# Substitutions in a minibinder against a Bacillaceae DUF4288 protein

The target is a DUF4288 domain-containing protein from Bacillaceae.

Target sequence: MYDLFSAKLLFESIPSPKVRPDKIFEERIVLIKAKDQDEVKKIIEKSFPEETFGNGDYGQTTKKLVAILDIFELVDNLEEEPLHLSEVYCRYLSFDEEISPKEAIEKYSLDK

Starting binder sequence: MSKLRKILFAVSLFLEATEAKQQGGTNEEILDVFREAMEEYADDPELRKIAERNEAQMKKRLERNQ

Co-folded model of the target and the binder:
């Protein structure tokens, strides 16, 4: 029997060539159908591989998952609706100064 | 109420709890997010129940982290 979870994910966008440490982080919340939290983690790691996007002649940007910030079990029973891997929230996080992925994780994770 | 709206309500409460933590809130202030939702939606049993269950989950997590 599967349960429904919400997982808050932190992504980092890394320019290549790296001209400046202008890092943009992105929070996404996705819904995951799974048996437990360990399976949620495995599904997420398989479902969000690193992606690279071209910027024409100005280089490339690589987006990668850097952390699973939080996993919460949703208390309603799973329905037959196609909610698995649906994104229900997205926010870009921009900083005036350089911030490491570790610092971002500590700031935006409820578990720390 | 549709399942999606209930899911989005639950997600919004967890996001508000994150905001409380980022502003330096204590564990009790973080839990108050859910308790205030229970009062705000006292006449909506489904939303109140969601807030109650989400508070219980958060309380267990905050106690585990102490």

All structures here are computed, and the effect of each substitution is inferred from those predictions rather than measured.

## Helix 1 and the target surface around Leu74 and Val75

The first variant, p.Ile7Ser in the binder's helix 1, is predicted to bind more weakly than the starting design, which stays as the parent. Ile7 rests against the target's Leu4, Leu31 and Leu74, whereas with serine the binder cannot be placed reliably. A hydroxyl probably makes a poor partner for these leucines, which offer nothing to replace its hydrogen bonds with water.

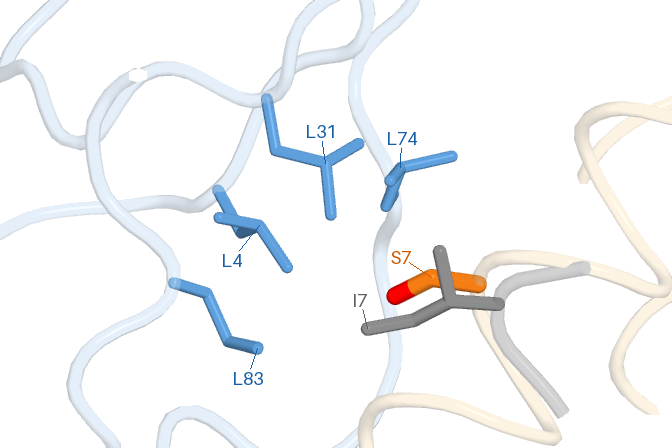
The site of p.Ile7Ser, with the old side chain in gray, the new one in orange, and target Leu4, Leu31, Leu74 and Leu83 in blue. Each close-up shows one of several predicted models, with close polar atoms joined by dashes; a bond that most other predictions lack is treated as absent in the text.

In helix 3, p.Arg53Lys is expected to help, and this variant becomes the parent. Both side chains are positive and both touch the target's Val75, so the local contacts don't explain the gain. Elsewhere, binder Glu19 picks up a salt bridge with target Arg91, while binder Ala17 loses touch with target Leu110.

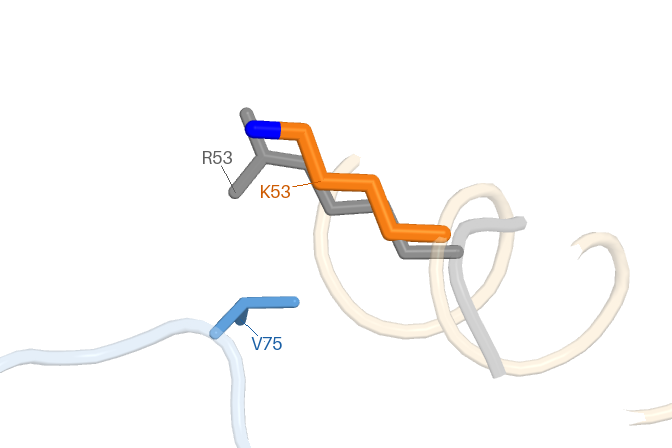
Binder p.Arg53Lys beside the target's Val75.

Combining p.Lys3His, p.Val11Tyr and p.Lys53Met is predicted to be very damaging, so the parent is kept. In the parent, Lys3 touches target Leu78 and pairs with target Glu80, Val11 meets target Ile29, and Lys53 meets target Val75. The variant has no dependable binding mode. Tyrosine may be too large for the space valine fills, but the other substitutions could also contribute.

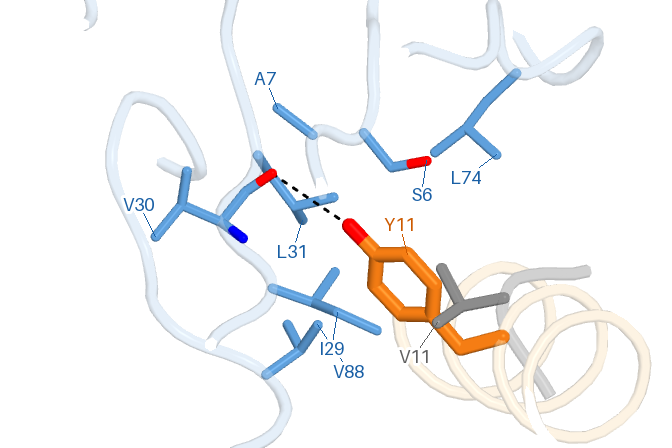
Binder p.Val11Tyr among target residues including Ile29, Leu31, Leu74 and Val88.

With p.Lys3Val, p.Ile7Ala and p.Thr18Gln, all in helix 1, the binder is predicted to bind much more tightly, and all three carry forward. Val3 gives up the salt bridge to target Glu80 and nestles against the target's Val75, Leu78 and Leu83. Ala7 only grazes the hydrophobic patch that isoleucine occupied. Gln18 keeps threonine's hydrogen bond to target Lys8 but drops its contact with target Leu110.

Binder Leu4 now reaches target Leu83, and binder Ala10 and Phe14 reach target Leu74, although the binder's Glu19 salt bridge and Lys53 contact with target Val75 disappear. A smaller residue at position 7 may let the helix settle closer, but no substitution can be credited alone.

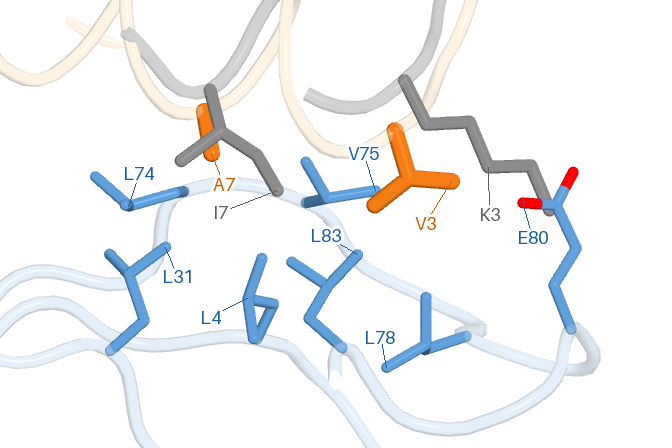
Binder p.Lys3Val and p.Ile7Ala near target Leu31, Val75, Leu78, Glu80 and Leu83, with the old binder laid onto the new pose.

The set p.Leu4Arg, p.Leu15His and p.Glu40Asn is expected to hurt badly and is dropped. The parent's Leu4 and Leu15 cover target Leu83 and Ile29 respectively, while its Glu40, in helix 2, has no consistent partner. No trustworthy complex emerges for the variant. Putting charged or polar groups where leucines met hydrophobic surface is the likeliest cause.

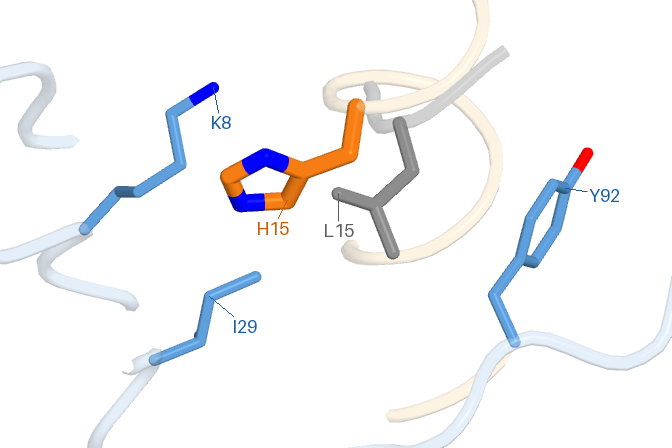
Binder p.Leu15His, laid onto the parent's pose, with target Lys8, Ile29 and Tyr92.

On its own, p.Val11Lys is predicted to weaken binding greatly, and valine stays. Val11 lies against the target's Ile29 and Leu74, and the lysine variant finds no convincing fit. Lysine would presumably bury a charge in this nonpolar spot, and its length may be a problem as well.

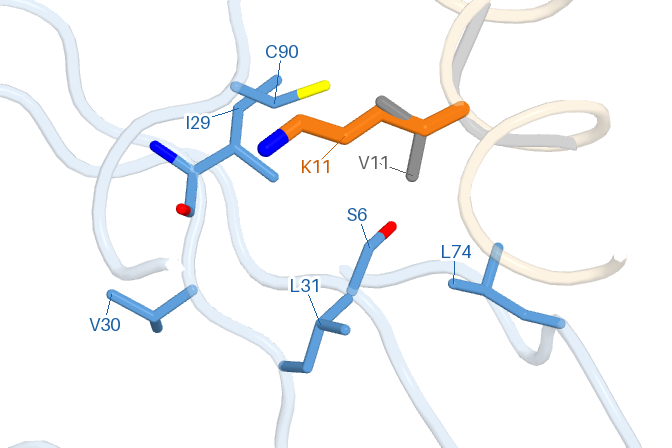
Binder p.Val11Lys on the parent's pose, with target residues including Ser6, Ile29, Leu31 and Leu74.

A variant carrying p.Ser12Ile, p.Phe14Leu and p.Glu16Thr is predicted to bind far more weakly and is set aside. Binder positions 12 and 16 make no lasting target contact before or after. Phe14 spans the target's Phe72 and Leu74, while Leu14 reaches only Phe72. New contacts appear elsewhere, including binder Val11 with target Val88 and binder Gln22 with the backbone of target Lys107. Lost packing could matter, as could adding β-branched residues to a helix, but the contacts don't readily explain so large a drop.

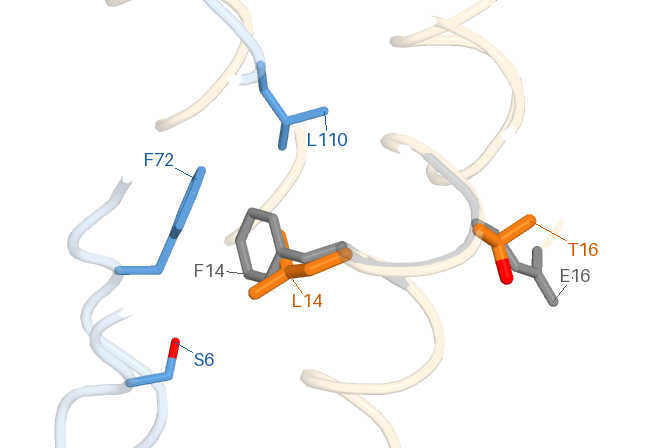
Binder p.Phe14Leu and p.Glu16Thr with target Ser6, Phe72 and Leu110, the old binder laid onto the new pose.

Together, p.Phe14Ser, p.Leu15Trp and p.Glu16Val are predicted to be severely damaging, leaving the parent unchanged. The variant's position on the target is uncertain. Serine removes the ring that covered target Phe72 and Leu74, and tryptophan adds bulk where Leu15 met target Ile29. A cavity next to a crowded site is a plausible reading.

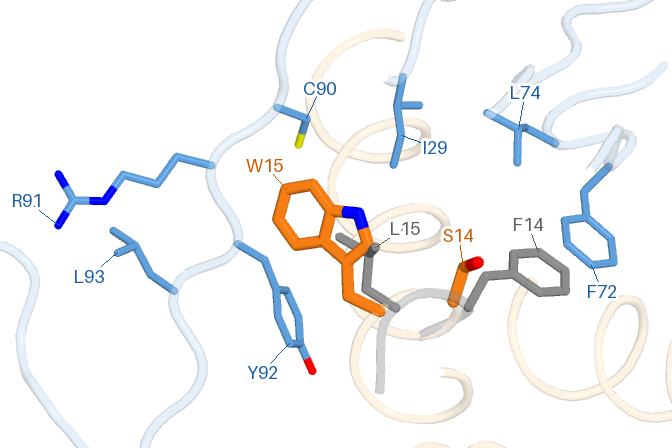
Binder p.Phe14Ser and p.Leu15Trp on the parent's pose, with target residues including Ile29, Phe72, Leu74 and Arg91.

Near the start of helix 1, p.Leu4Phe is predicted to be tolerated without any real gain, so leucine is retained. The ring keeps leucine's contact with target Leu83 and also reaches target Leu31. There seems to be room for a larger hydrophobic residue here, though an added contact need not improve the prediction.

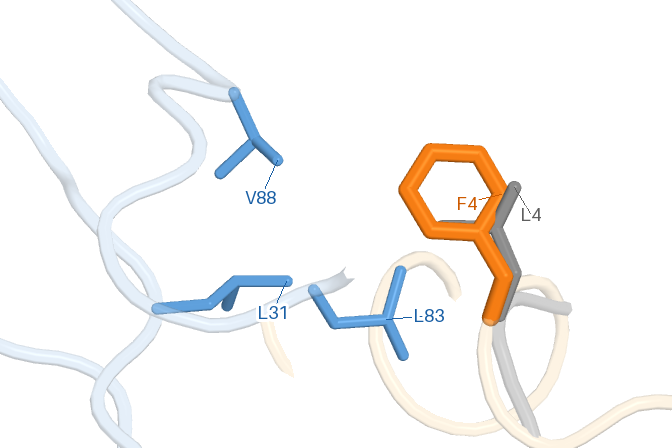
Binder p.Leu4Phe with target Leu31, Leu83 and Val88, the old binder laid onto the new pose.

One turn along, p.Ala7Leu is expected to hurt a great deal and is not kept. Ala7 just brushes the target's Leu4, Leu31, Leu74 and Val75, and with leucine the binder no longer docks convincingly. Isoleucine did fit here in the starting design, so the limit may depend on side-chain shape or on how the helix now sits. In this parent, small and nonpolar looks like the better match.

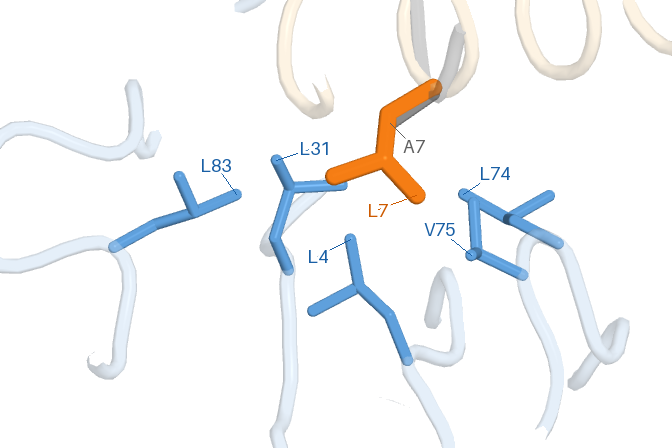
Binder p.Ala7Leu on the parent's pose, with target Leu4, Leu31, Leu74, Val75 and Leu83.

## The target's Phe72 strand and C-terminal tail

Much weaker binding is predicted for p.Val11Met, p.Glu16Met and p.Gln57Tyr together, and the parent stands. Its Gln57, in helix 3, lies along target Phe72 and Glu73 and hydrogen bonds to the Glu73 backbone, while its Val11 touches target Ile29 and Leu74. The variant's contacts cannot be assigned with confidence. Tyrosine may fail to replace the amide at the strand, and methionine may crowd position 11, but these effects can't be separated.

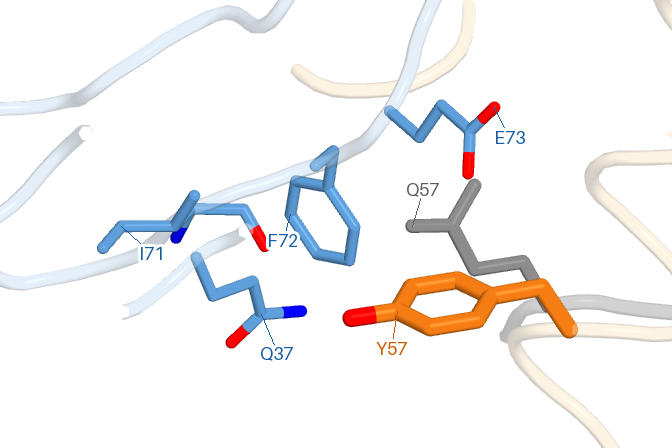
Binder p.Gln57Tyr on the parent's pose, with target Gln37, Ile71, Phe72 and Glu73.

Also in helix 3, p.Asn54Ala is predicted to be advantageous and joins the parent. Asn54 only skims target Glu73, and alanine has no persistent contact, so no new interaction accounts for the gain. Alanine favors helices more than asparagine does and may steady this stretch of the binder.

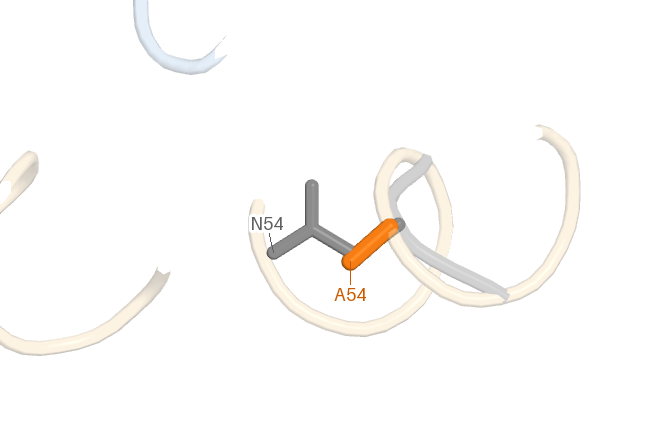
Binder p.Asn54Ala, with the old binder laid onto the new pose and no target residue close enough to draw.

The loop substitution p.Asp43Gly is predicted to be neutral and is not carried forward. Neither residue engages the target, which probably explains why losing the charge and adding flexibility matter so little.

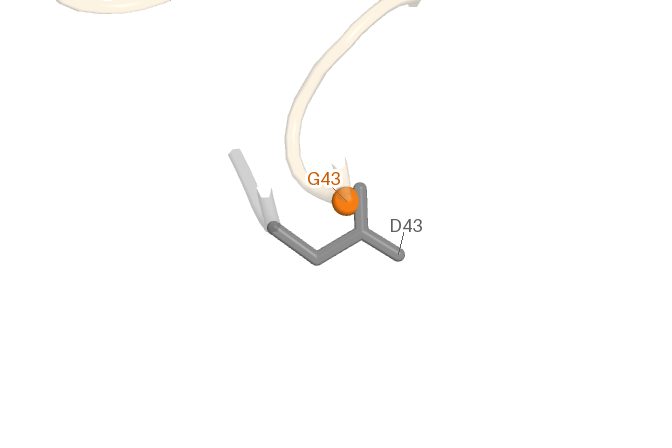
Binder p.Asp43Gly, with no target residue near enough to show.

Spread over the three helices, p.Phe14Leu, p.Ile30Arg and p.Met58Leu are expected to help, and this variant becomes the parent. Leu14 keeps target Phe72 but gives up the ring's contacts with target Leu74 and Leu110. Where Ile30 had no regular partner, Arg30 hydrogen bonds to the backbone of target Leu110 and Lys112. Leu58 retains methionine's contact with target Leu110 and adds target Phe72 and Asp111. Binder Val11, Lys21 and Leu62 also gain contacts, with target Val88, Lys107 and Asp111 respectively.

Arginine's reach and hydrogen-bond donors suit the exposed carbonyls of a chain end, so a firmer hold on the target's tail may be the reason. Since p.Phe14Leu also appeared in a much poorer variant, its own effect is unresolved.

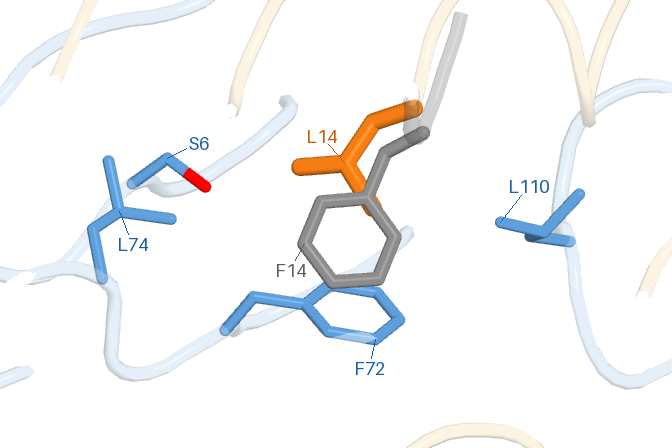
Binder p.Phe14Leu with target Ser6, Phe72, Leu74 and Leu110.

## Around the target's Lys8, Tyr108 and Asp111

The combination of p.Val11His, p.Leu14Ile and p.Gln18Phe is predicted to be highly damaging and is discarded. His11 still meets target Ile29 and Val88, and Ile14 still meets target Phe72. Phe18 lies against target Tyr108 and Leu110 but cannot make glutamine's hydrogen bonds to target Lys8 and the Lys107 backbone. Binder Val3, Ala7 and Leu8 lose target Leu83, Leu31 and Val88 respectively. That pattern suggests the start of helix 1 shifts, perhaps pushed by the larger histidine.

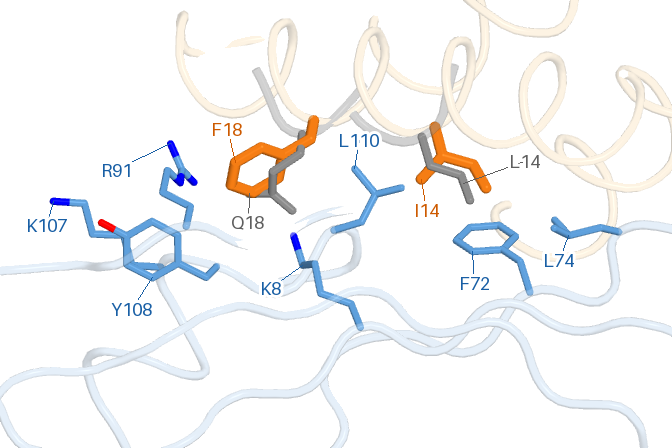
Binder p.Gln18Phe and p.Leu14Ile with target residues including Lys8, Phe72, Lys107, Tyr108 and Leu110.

With p.Leu4Met, p.Leu14Ile and p.Arg61Glu, the binder is predicted to bind more weakly, so none is adopted. Met4 adds target Leu31 to the existing Leu83 contact, and Ile14 stays on target Phe72. In helix 3, Arg61 hydrogen bonds to the backbone of target Ile71 and lies against target Asp111. Glu61 loses that bond and brings a negative charge close to the aspartate. Repulsion is a reasonable suspect, and new hydrogen bonds from binder Gln57 and Asn65 apparently don't compensate.

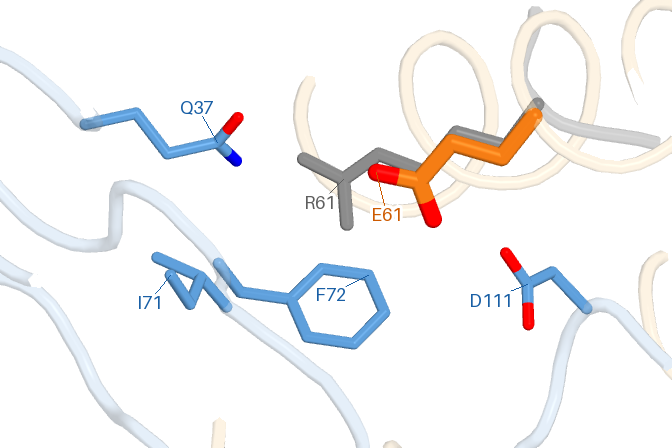
Binder p.Arg61Glu with target Gln37, Ile71, Phe72 and Asp111.

Introducing p.Leu4Phe, p.Gln18Ala and p.Gln57Arg is expected to hurt severely, and the parent is retained. Phe4 stays on target Leu83 and was tolerated alone in an earlier parent, which points toward the other substitutions. Ala18 is too short for glutamine's hydrogen bonds and scarcely reaches target Lys8. Arg57 still touches target Phe72 but trades the backbone bond at target Glu73 for a bond to target Gln37. Losing either glutamine could be responsible.

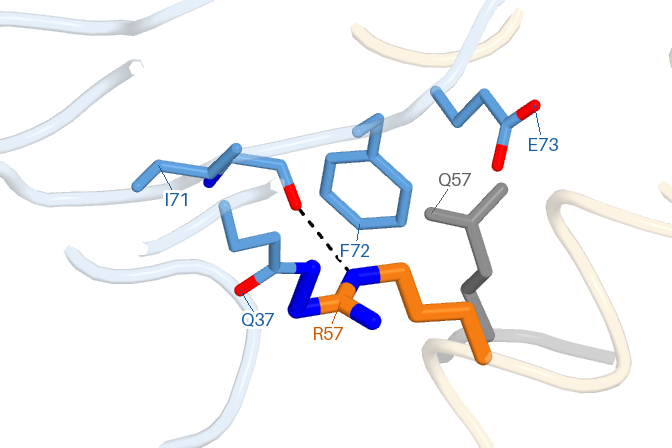
Binder p.Gln57Arg with target Gln37, Ile71, Phe72 and Glu73.

At the far end of helix 1, p.Gln22Glu is predicted to make little difference, and glutamine stays. Both residues touch target Tyr108. Glutamate gains a salt bridge with target Arg91 but also approaches target Glu27, so attraction and repulsion may roughly cancel.

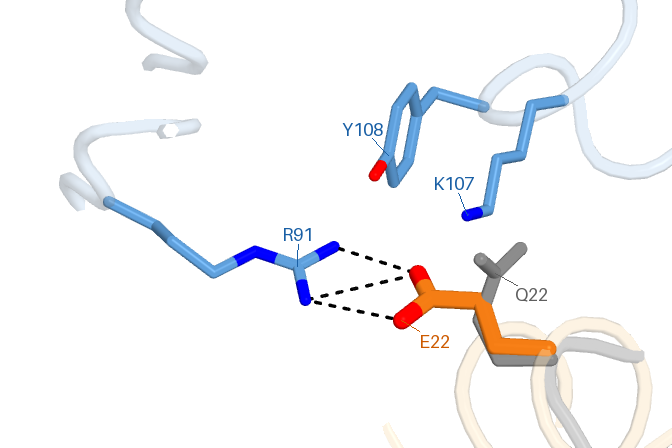
Binder p.Gln22Glu with target Arg91, Lys107 and Tyr108.

## The interface as a whole

The best design carries p.Lys3Val, p.Ile7Ala, p.Phe14Leu, p.Thr18Gln, p.Ile30Arg, p.Arg53Lys, p.Asn54Ala and p.Met58Leu. Its interface is modelled with confidence, and it is predicted to bind much more tightly than the starting design.

Final binder sequence: MSVLRKALFAVSLLLEAQEAKQQGGTNEERLDVFREAMEEYADDPELRKIAEKAEAQLKKRLERNQ

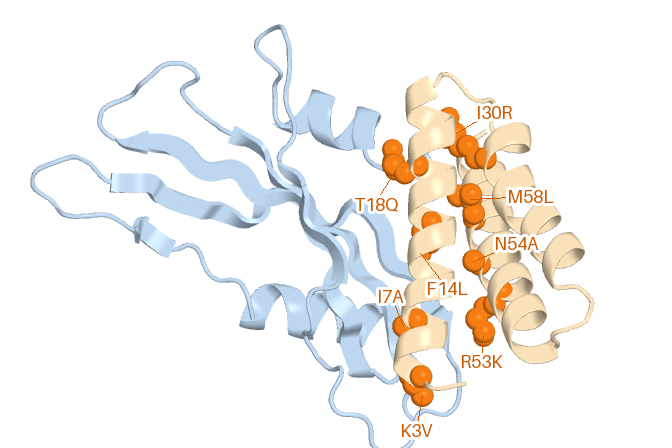
The final complex, with the target in pale blue, the binder in pale orange and the side chains that differ from the start as orange spheres.

The predictions favor a closely fitted nonpolar face on binder helix 1. Val3, Leu4, Ala7, Leu8, Ala10, Val11, Leu14 and Leu15 cover a target surface that includes Ile29, Leu31, Phe72, Leu74, Leu83 and Val88. Size appears to matter along with hydrophobicity: binder position 4 accepts phenylalanine, but position 7 does best with alanine, and every variant replacing Val11 fares much worse.

Around that face, they favor side chains that hydrogen bond to exposed target backbone. Binder Gln57 and Arg61 engage the strand at target Glu73 and Ile71. Binder Gln18, Lys21 and Arg30 hold the target's C-terminal region, with Gln18 also reaching target Lys8. Binder Leu58 supplies nonpolar packing between strand and tail, Lys53 pairs with target Glu73 and Asp76, and alanine is preferred to asparagine at binder position 54.

Single substitutions argue against serine or leucine at binder position 7 and lysine at 11. Combined substitutions suggest, less firmly, avoiding polar residues at 4, 14 and 15, bulky ones at 11, a negative charge at 61, and the loss of glutamine at 18 or 57.